The starting design is an antibody Fv with no reliably modelled position on its target, a bacterial protein of the carboxymuconolactone decarboxylase family. All structures and binding outcomes here are computed, not measured.

Target sequence: MNLFDTLAVHKRLFWSWLPFSGMLLGGGRIPRQDTEMIILRVAYLCECEYELQHHTRIARRFRLDDVWQQKICSYPDYSGLTHRQEALLQAVDEMVLSRTISDDTWAELAVYLDKKQCVEFAMLVSQYEALATTIATLRIQTDFA

Starting design: VH: EVQLQESGPSLVKPSQTLSLTCSVTGDSNSLPGLSWIRKFPGNKLEYMGYIIYKDYTEYHPSLKSRISITRDTSKNQYYLQLNSVTTEDTATYYCASYTGDVWGAGTTVTVSS VL: DIVLTQSPATLSVTPGDSVSLSCRASQSVFMFLHWYQQKSHESPRLLIKYASTRESGIPSRFSGSGSGTDFTLSINSVETEDFGMYFCQQHSFRSSTFGGGTKLEIK

Co-folded model of the target and the binder:
């Protein structure tokens, strides 16, 4: 992966970053399908093709098909989403566009996420936004044609 | 169901400001956002910009210095303002939903002395 | 700046023919490519969204395919009502451009 090869130029940062990223991706309390939805939405809003390519492929391995992916990449249209999906994606959208969420959006998020999951959610969104910026800044090329 | 209709002057003099209104009727609460698009003589389309949630806007880079898209939710209206027009701004102007599934009928604006 | 190049510029066909219209992007637009039809004196009409998803109410003879840089709109068995202009549009969250169009005309 071009991402790992580039970040590994700074070995100490890479080896600190890798366990943290792995925990957000697969070791957290948020269900993996919701984690993939959140990541894909951040990649869409940030126009990060690198993460779009990887996470559309990962989503298919979890049986999240092209129709599902199109719904996620359809801001500001929330039609066809479940109430849980809408609550999560509204919070992602506000974080990416406004750098925080409103009290109403927080209240809806807290219906579906417990206290640990809310912390994880905020860290997950922020990390993937920062990763999109890092990928763009370092001109990291996509891994697939 | 949502319907869009453009209105405004059909003739504007060079160096003046073009001001157009998009009126929304029907289920206006279902409109995800509003775009302005224009069609030049010769059938070329240009996406001018959009306004969505919390008045977030994006504009075509070539228009950024002279374009403004705004709205008045109490009137169910969206506005296009294009400053310092030239004859090259002669076009048919459309408002459309951000997702492109609903379009107004278009209004033709000629910029001429 | 993303440039969308549509080809051919004009396509002359007889009703009943099947046709394909091409849209090539100067850089990857992923799946964020949409197709519109515009008949004379009408507003554009969304046909296909996200490269391949048919808009509600669009006849099944219209289909879209492709991703990245190369996209195709296919019309199986062209009907007389299908003649007009066809445009592709790339529409990511922060940007949008249209192709130059393909005119579908009766032979």

The prefixes H: and L: mark the antibody's heavy and light chains, and unprefixed residues belong to the target. Numbering is sequential along each chain. Each candidate is made from, and compared with, the working design, the best one so far.

## Candidate 1

L:Y50->L, in CDR-L2, weakens predicted binding. Leucine is hydrophobic but lacks tyrosine's ring and hydrogen-bonding hydroxyl. Neither version has a dependable placement, so no particular contact can be blamed.

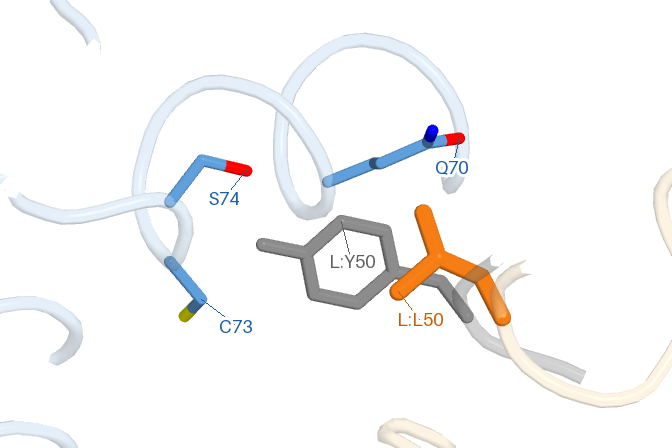
L:Y50->L near Q70, C73 and S74, with the old side chain gray, the new one orange and target residues blue. Throughout, dashed lines are the polar contacts of just the one model drawn; the discussion ignores those that don't recur across predictions.

## Candidate 2

With L:S92->T in CDR-L3, the design ranks about the same. Threonine keeps the hydroxyl and adds a methyl group, but the antibody's position remains uncertain. Serine stays.

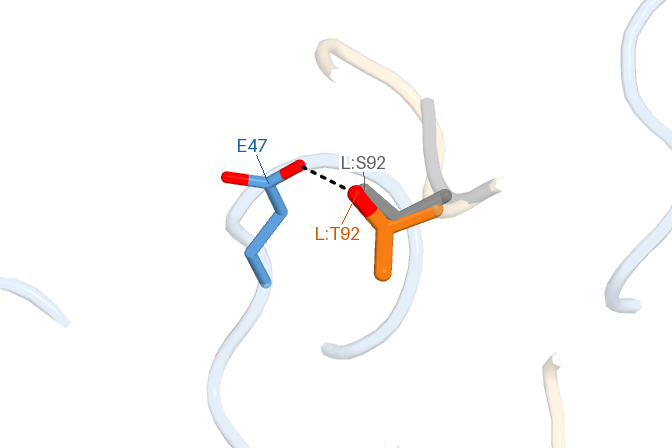
L:S92->T beside target E47.

## Candidate 3

Together, H:P32->W in CDR-H1, L:F32->N in CDR-L1 and L:S92->N in CDR-L3 are expected to reduce affinity. One loop gains an aromatic ring, another loses one and a third gains an amide. No credible interface emerges, and the effects cannot be separated.

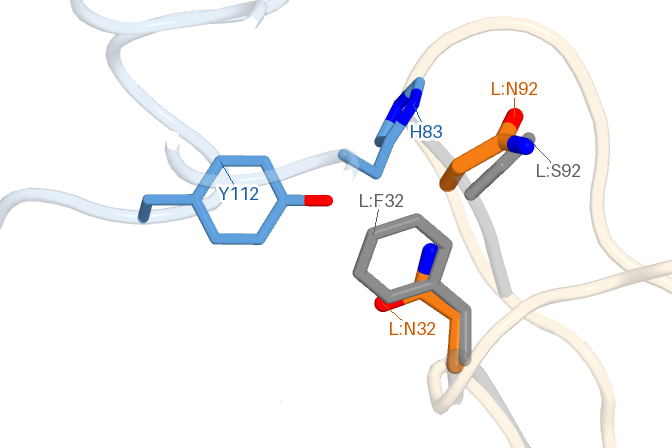
L:F32->N and L:S92->N with target H83 and Y112, the old binder superimposed on the new pose.

## Candidate 4

The CDR-L1 replacement L:S28->E ranks lower. A small neutral side chain becomes longer and negatively charged, but with both placements unresolved, contacts offer no explanation.

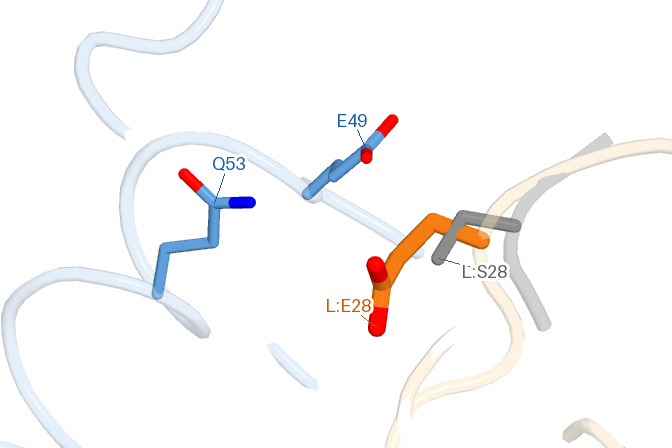
L:S28->E near target E49 and Q53.

## Candidate 5

After L:R94->H in CDR-L3, predicted binding is weaker. Histidine gives up arginine's reach and most of its positive charge, though neither residue has an identifiable partner here. The starting design remains the working design.

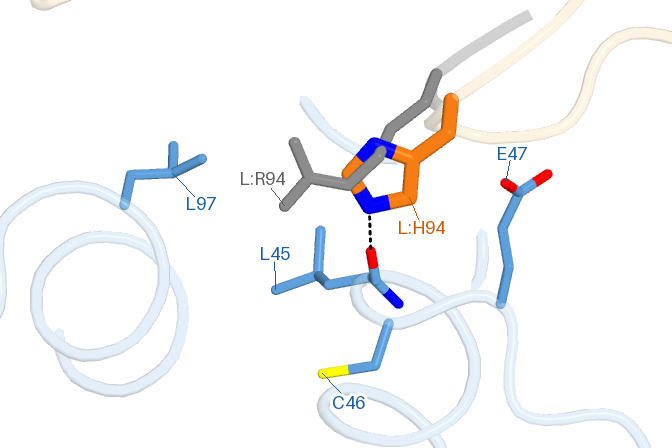
L:R94->H with target L45, C46, E47 and L97.

## Candidate 6

L:F93->W, in CDR-L3, strengthens predicted binding. The antibody now takes a defined position, with tryptophan resting against Y44, L45, Y75 and L97 and hydrogen bonding to the L45 backbone. Its broad ring probably suits this hydrophobic patch, and its ring NH offers a donor that phenylalanine lacks. This becomes the working design.

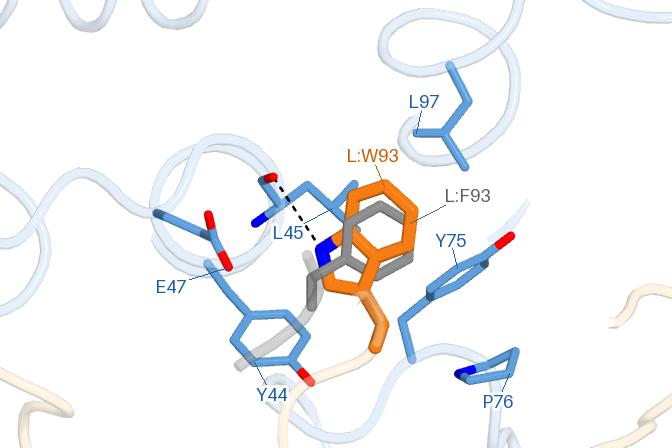
L:F93->W among target Y44, L45, Y75 and L97.

## Candidate 7

With L:S92->R next door, the modelled interface deteriorates sharply. Serine only grazes Y44 and E47, yet with arginine the antibody loses its defined position. A positive charge might seem to suit E47, but the bulky guanidinium group may not fit here.

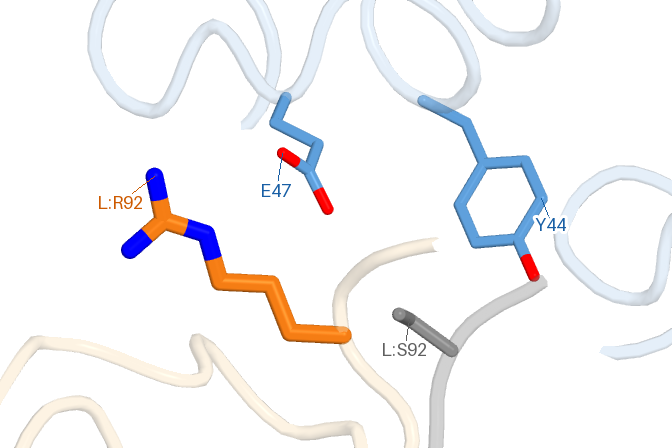
L:S92->R near target Y44 and E47, overlaid on the earlier design's pose.

## Candidate 8

The combination of H:P32->G, L:S92->K and L:W93->F ranks far lower. In the working design, the proline lies against D77, the serine brushes Y44 and E47, and the tryptophan covers the hydrophobic patch. The candidate cannot be placed reliably. Glycine may loosen CDR-H1, but this comparison isolates none of the replacements.

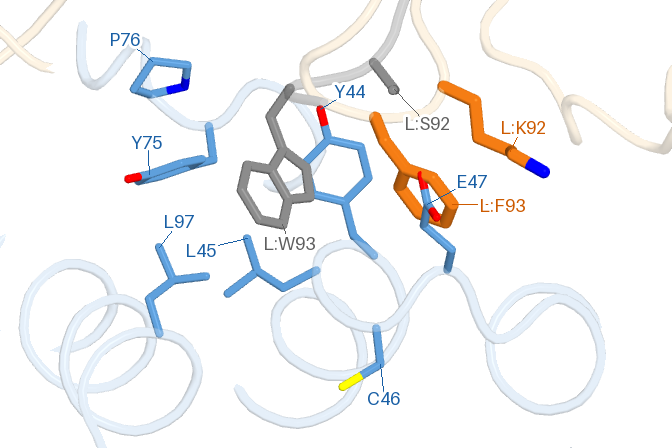
L:W93->F and L:S92->K near target Y44, L45, E47 and Y75, overlaid on the earlier design's pose.

## Candidate 9

L:S28->D is expected to reduce affinity greatly. Serine hydrogen bonds to E49, whereas the aspartate version has no settled placement. Repulsion between carboxylates is a plausible cause, consistent with the earlier result for glutamate.

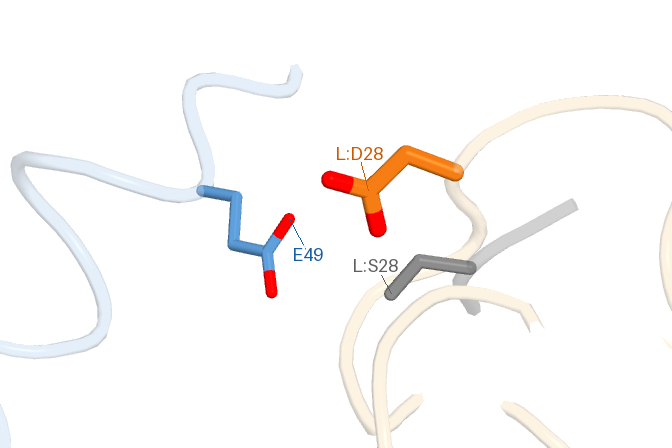
L:S28->D beside target E49.

## Candidate 10

With H:G33->A in CDR-H1, L:S28->R and L:W93->F, the modelled interaction gets stronger. Alanine lightly touches D77, where glycine has no lasting contact. Arginine lies along E49 and replaces serine's hydrogen bond with a salt bridge. Phenylalanine keeps tryptophan's hydrophobic partners but loses the bond to the L45 backbone. Elsewhere, H:Y53 gains a hydrogen bond to Q90.

The charge pair is an attractive explanation, although the gain belongs to the set as a whole. All three replacements enter the working design.

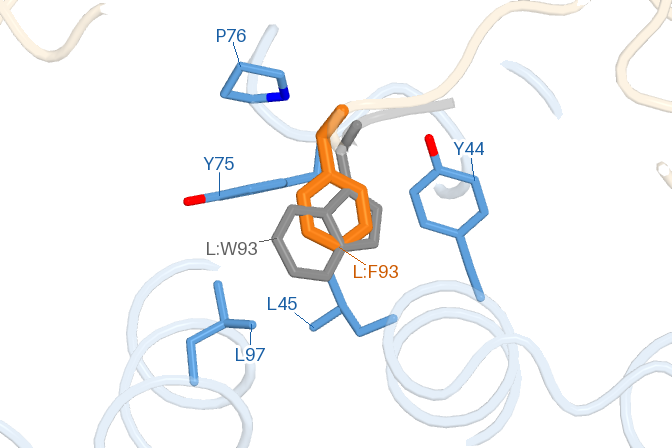
L:W93->F among target Y44, L45, Y75 and L97.

## Candidate 11

H:L31->S, in CDR-H1, makes predicted binding much weaker. Leucine has no persistent target contact, yet with serine the placement becomes uncertain. Contacts do not explain this; leucine may support the loop's shape.

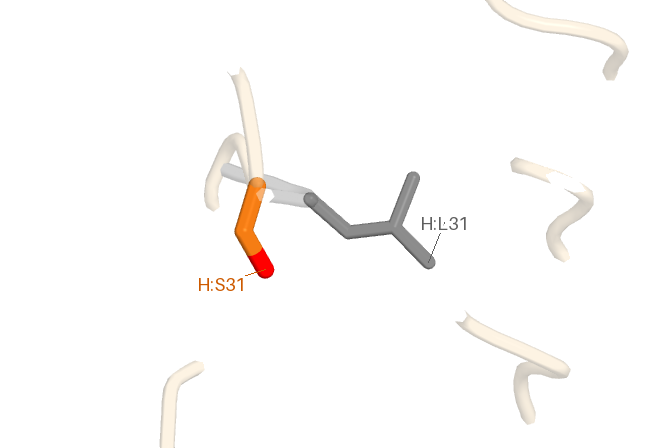
H:L31->S overlaid on the earlier design's pose, with no target residue close enough to draw.

## Candidate 12

The candidate carrying L:R28->K ranks far lower. Lysine preserves the salt bridge to E49 but not arginine's packing against it. Meanwhile, H:Y53 loses its hydrogen bond to Q90 and H:K54 gains one to S102. Charge alone seems insufficient, and arginine's flat, broad tip may help orient the antibody.

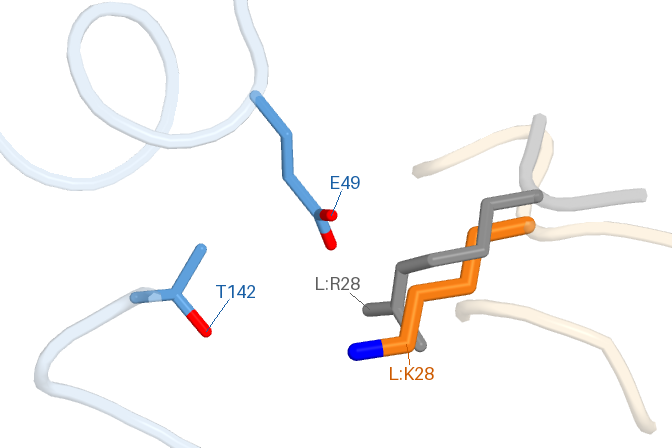
L:R28->K with target E49 and T142.

## Candidate 13

Following L:R94->Y, the modelled interaction gets much weaker. Arginine rests against E47 and forms a salt bridge with it, while the tyrosine version has no dependable interface. A neutral ring is probably a poor partner for this carboxylate, which also fits the histidine result.

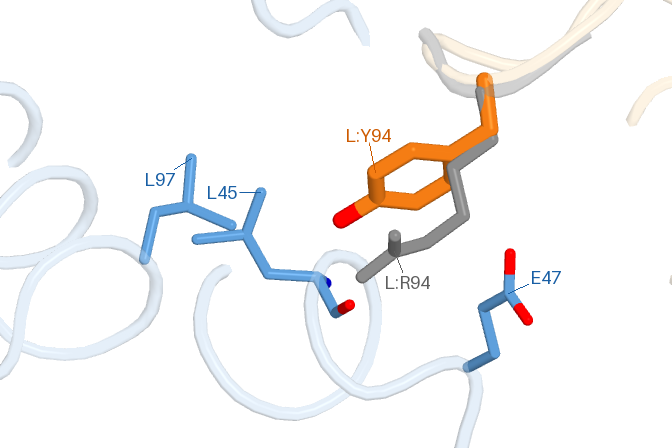
L:R94->Y near target L45, E47 and L97, overlaid on the earlier design's pose.

## Candidate 14

L:F32->M, in CDR-L1, is expected to reduce affinity substantially. Phenylalanine nestles against Y44, L52 and C73; methionine leaves the complex poorly defined. Both are hydrophobic, so the ring's rigid shape appears to matter.

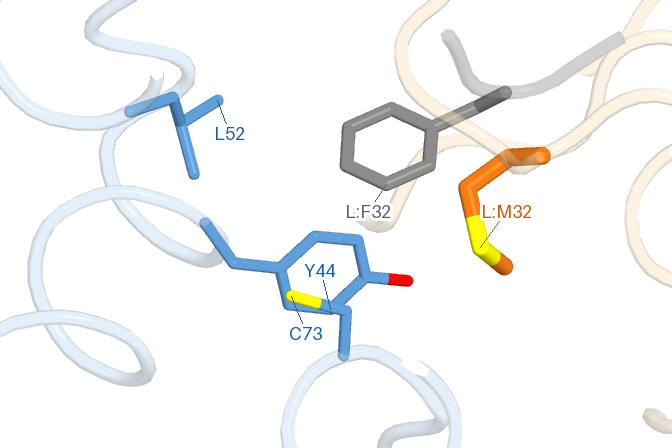
L:F32->M among target Y44, L52 and C73.

## Candidate 15

With L:S92->V, predicted binding is far weaker. Serine's glancing contact with Y44 gives way to an unresolved placement. Losing polarity may matter, since the similarly shaped threonine makes little difference, although that comparison comes from a design with no defined interface.

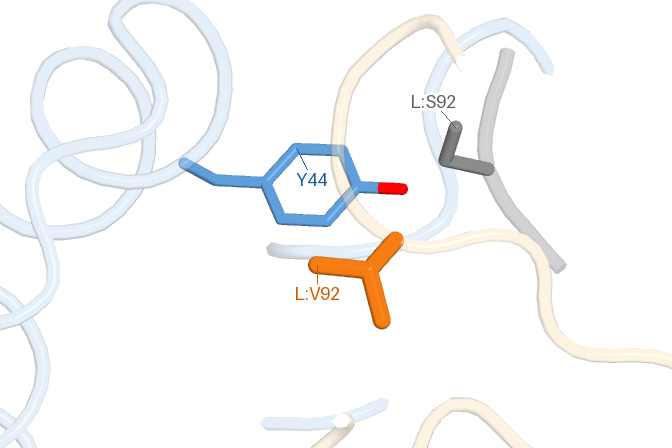
L:S92->V beside target Y44.

## Candidate 16

With L:S92->K, the modelled interface improves greatly. Where serine only skims Y44, lysine lies against E47, though without a salt bridge. The heavy chain's contacts also shift: H:I52 moves from P76 to Y75, H:Y50 leaves P76, and H:Y56 meets L97. H:Y98 trades a hydrogen bond to the Y75 backbone for one to Y44.

A slender, flexible cation may fit beside E47 where valine or arginine does not, although arginine's result comes from an earlier working design. Candidate 8 also contains this lysine, so its benefit seems to depend on the surrounding sequence. The replacement is kept.

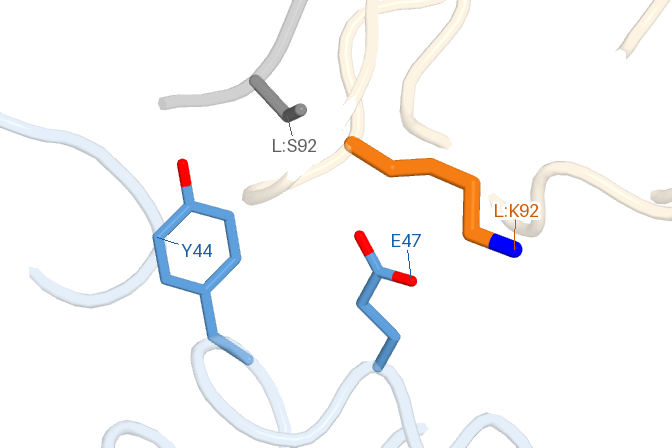
L:S92->K with target Y44 and E47.

## Candidate 17

H:K54->T, in CDR-H2, ranks far lower. Lysine forms a salt bridge with E94, whereas the short, neutral threonine makes no sustained contact. H:Y56 loses its packing against L97, as does H:Y98 against S74 and Y75, while H:P32 meets P76 and D77 and H:I52 returns to P76. The salt bridge may therefore hold the heavy chain in register. Lysine stays.

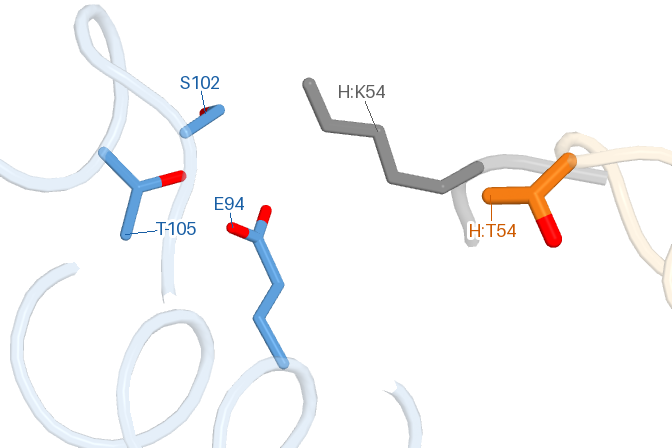
H:K54->T near target E94, S102 and T105.

## The resulting design

Candidate 16 is the best overall and ranks far higher than the start, with a confidently modelled interface. It carries H:G33->A, L:S28->R and L:S92->K, while L:F93 is back to its original identity.

Final design: VH: EVQLQESGPSLVKPSQTLSLTCSVTGDSNSLPALSWIRKFPGNKLEYMGYIIYKDYTEYHPSLKSRISITRDTSKNQYYLQLNSVTTEDTATYYCASYTGDVWGAGTTVTVSS VL: DIVLTQSPATLSVTPGDSVSLSCRASQRVFMFLHWYQQKSHESPRLLIKYASTRESGIPSRFSGSGSGTDFTLSINSVETEDFGMYFCQQHKFRSSTFGGGTKLEIK

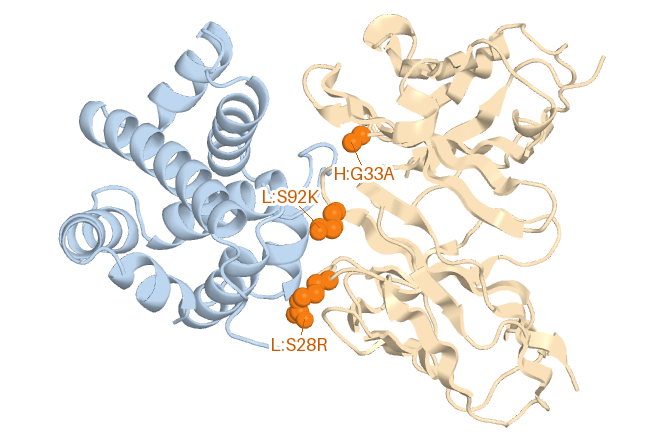
The final complex, with the target pale blue, the binder pale orange and side chains that differ from the start as orange spheres.

## What the target wants

The predictions favor aromatic side chains over the target's hydrophobic surface. L:F93 covers Y44, L45, Y75 and L97, a patch that also accepts tryptophan in an earlier design. L:F32 meets Y44, L52 and C73. H:A33, H:I52, H:Y53 and CDR-H3's H:Y98 gather around Y75, and L:F30 lies along the helix from E49 to T56, though none of these five is tested alone. L:Y50 hydrogen bonds to the backbone of Q70 and C73, which a leucine side chain could not do.

They also favor particular positive residues opposite the target's glutamates: L:R28 at E49, L:K92 and L:R94 at E47, and H:K54 at E94. Arginine and lysine are not interchangeable, with arginine preferred at L:28 and lysine at L:92.

For predicted affinity, the choices to avoid are acidic residues at L:28, valine or arginine at L:92, loss of the charge at L:94 or H:54, and loss of the ring at L:32 or L:50. The models also favor keeping H:L31, even though it makes no steady contact with the target.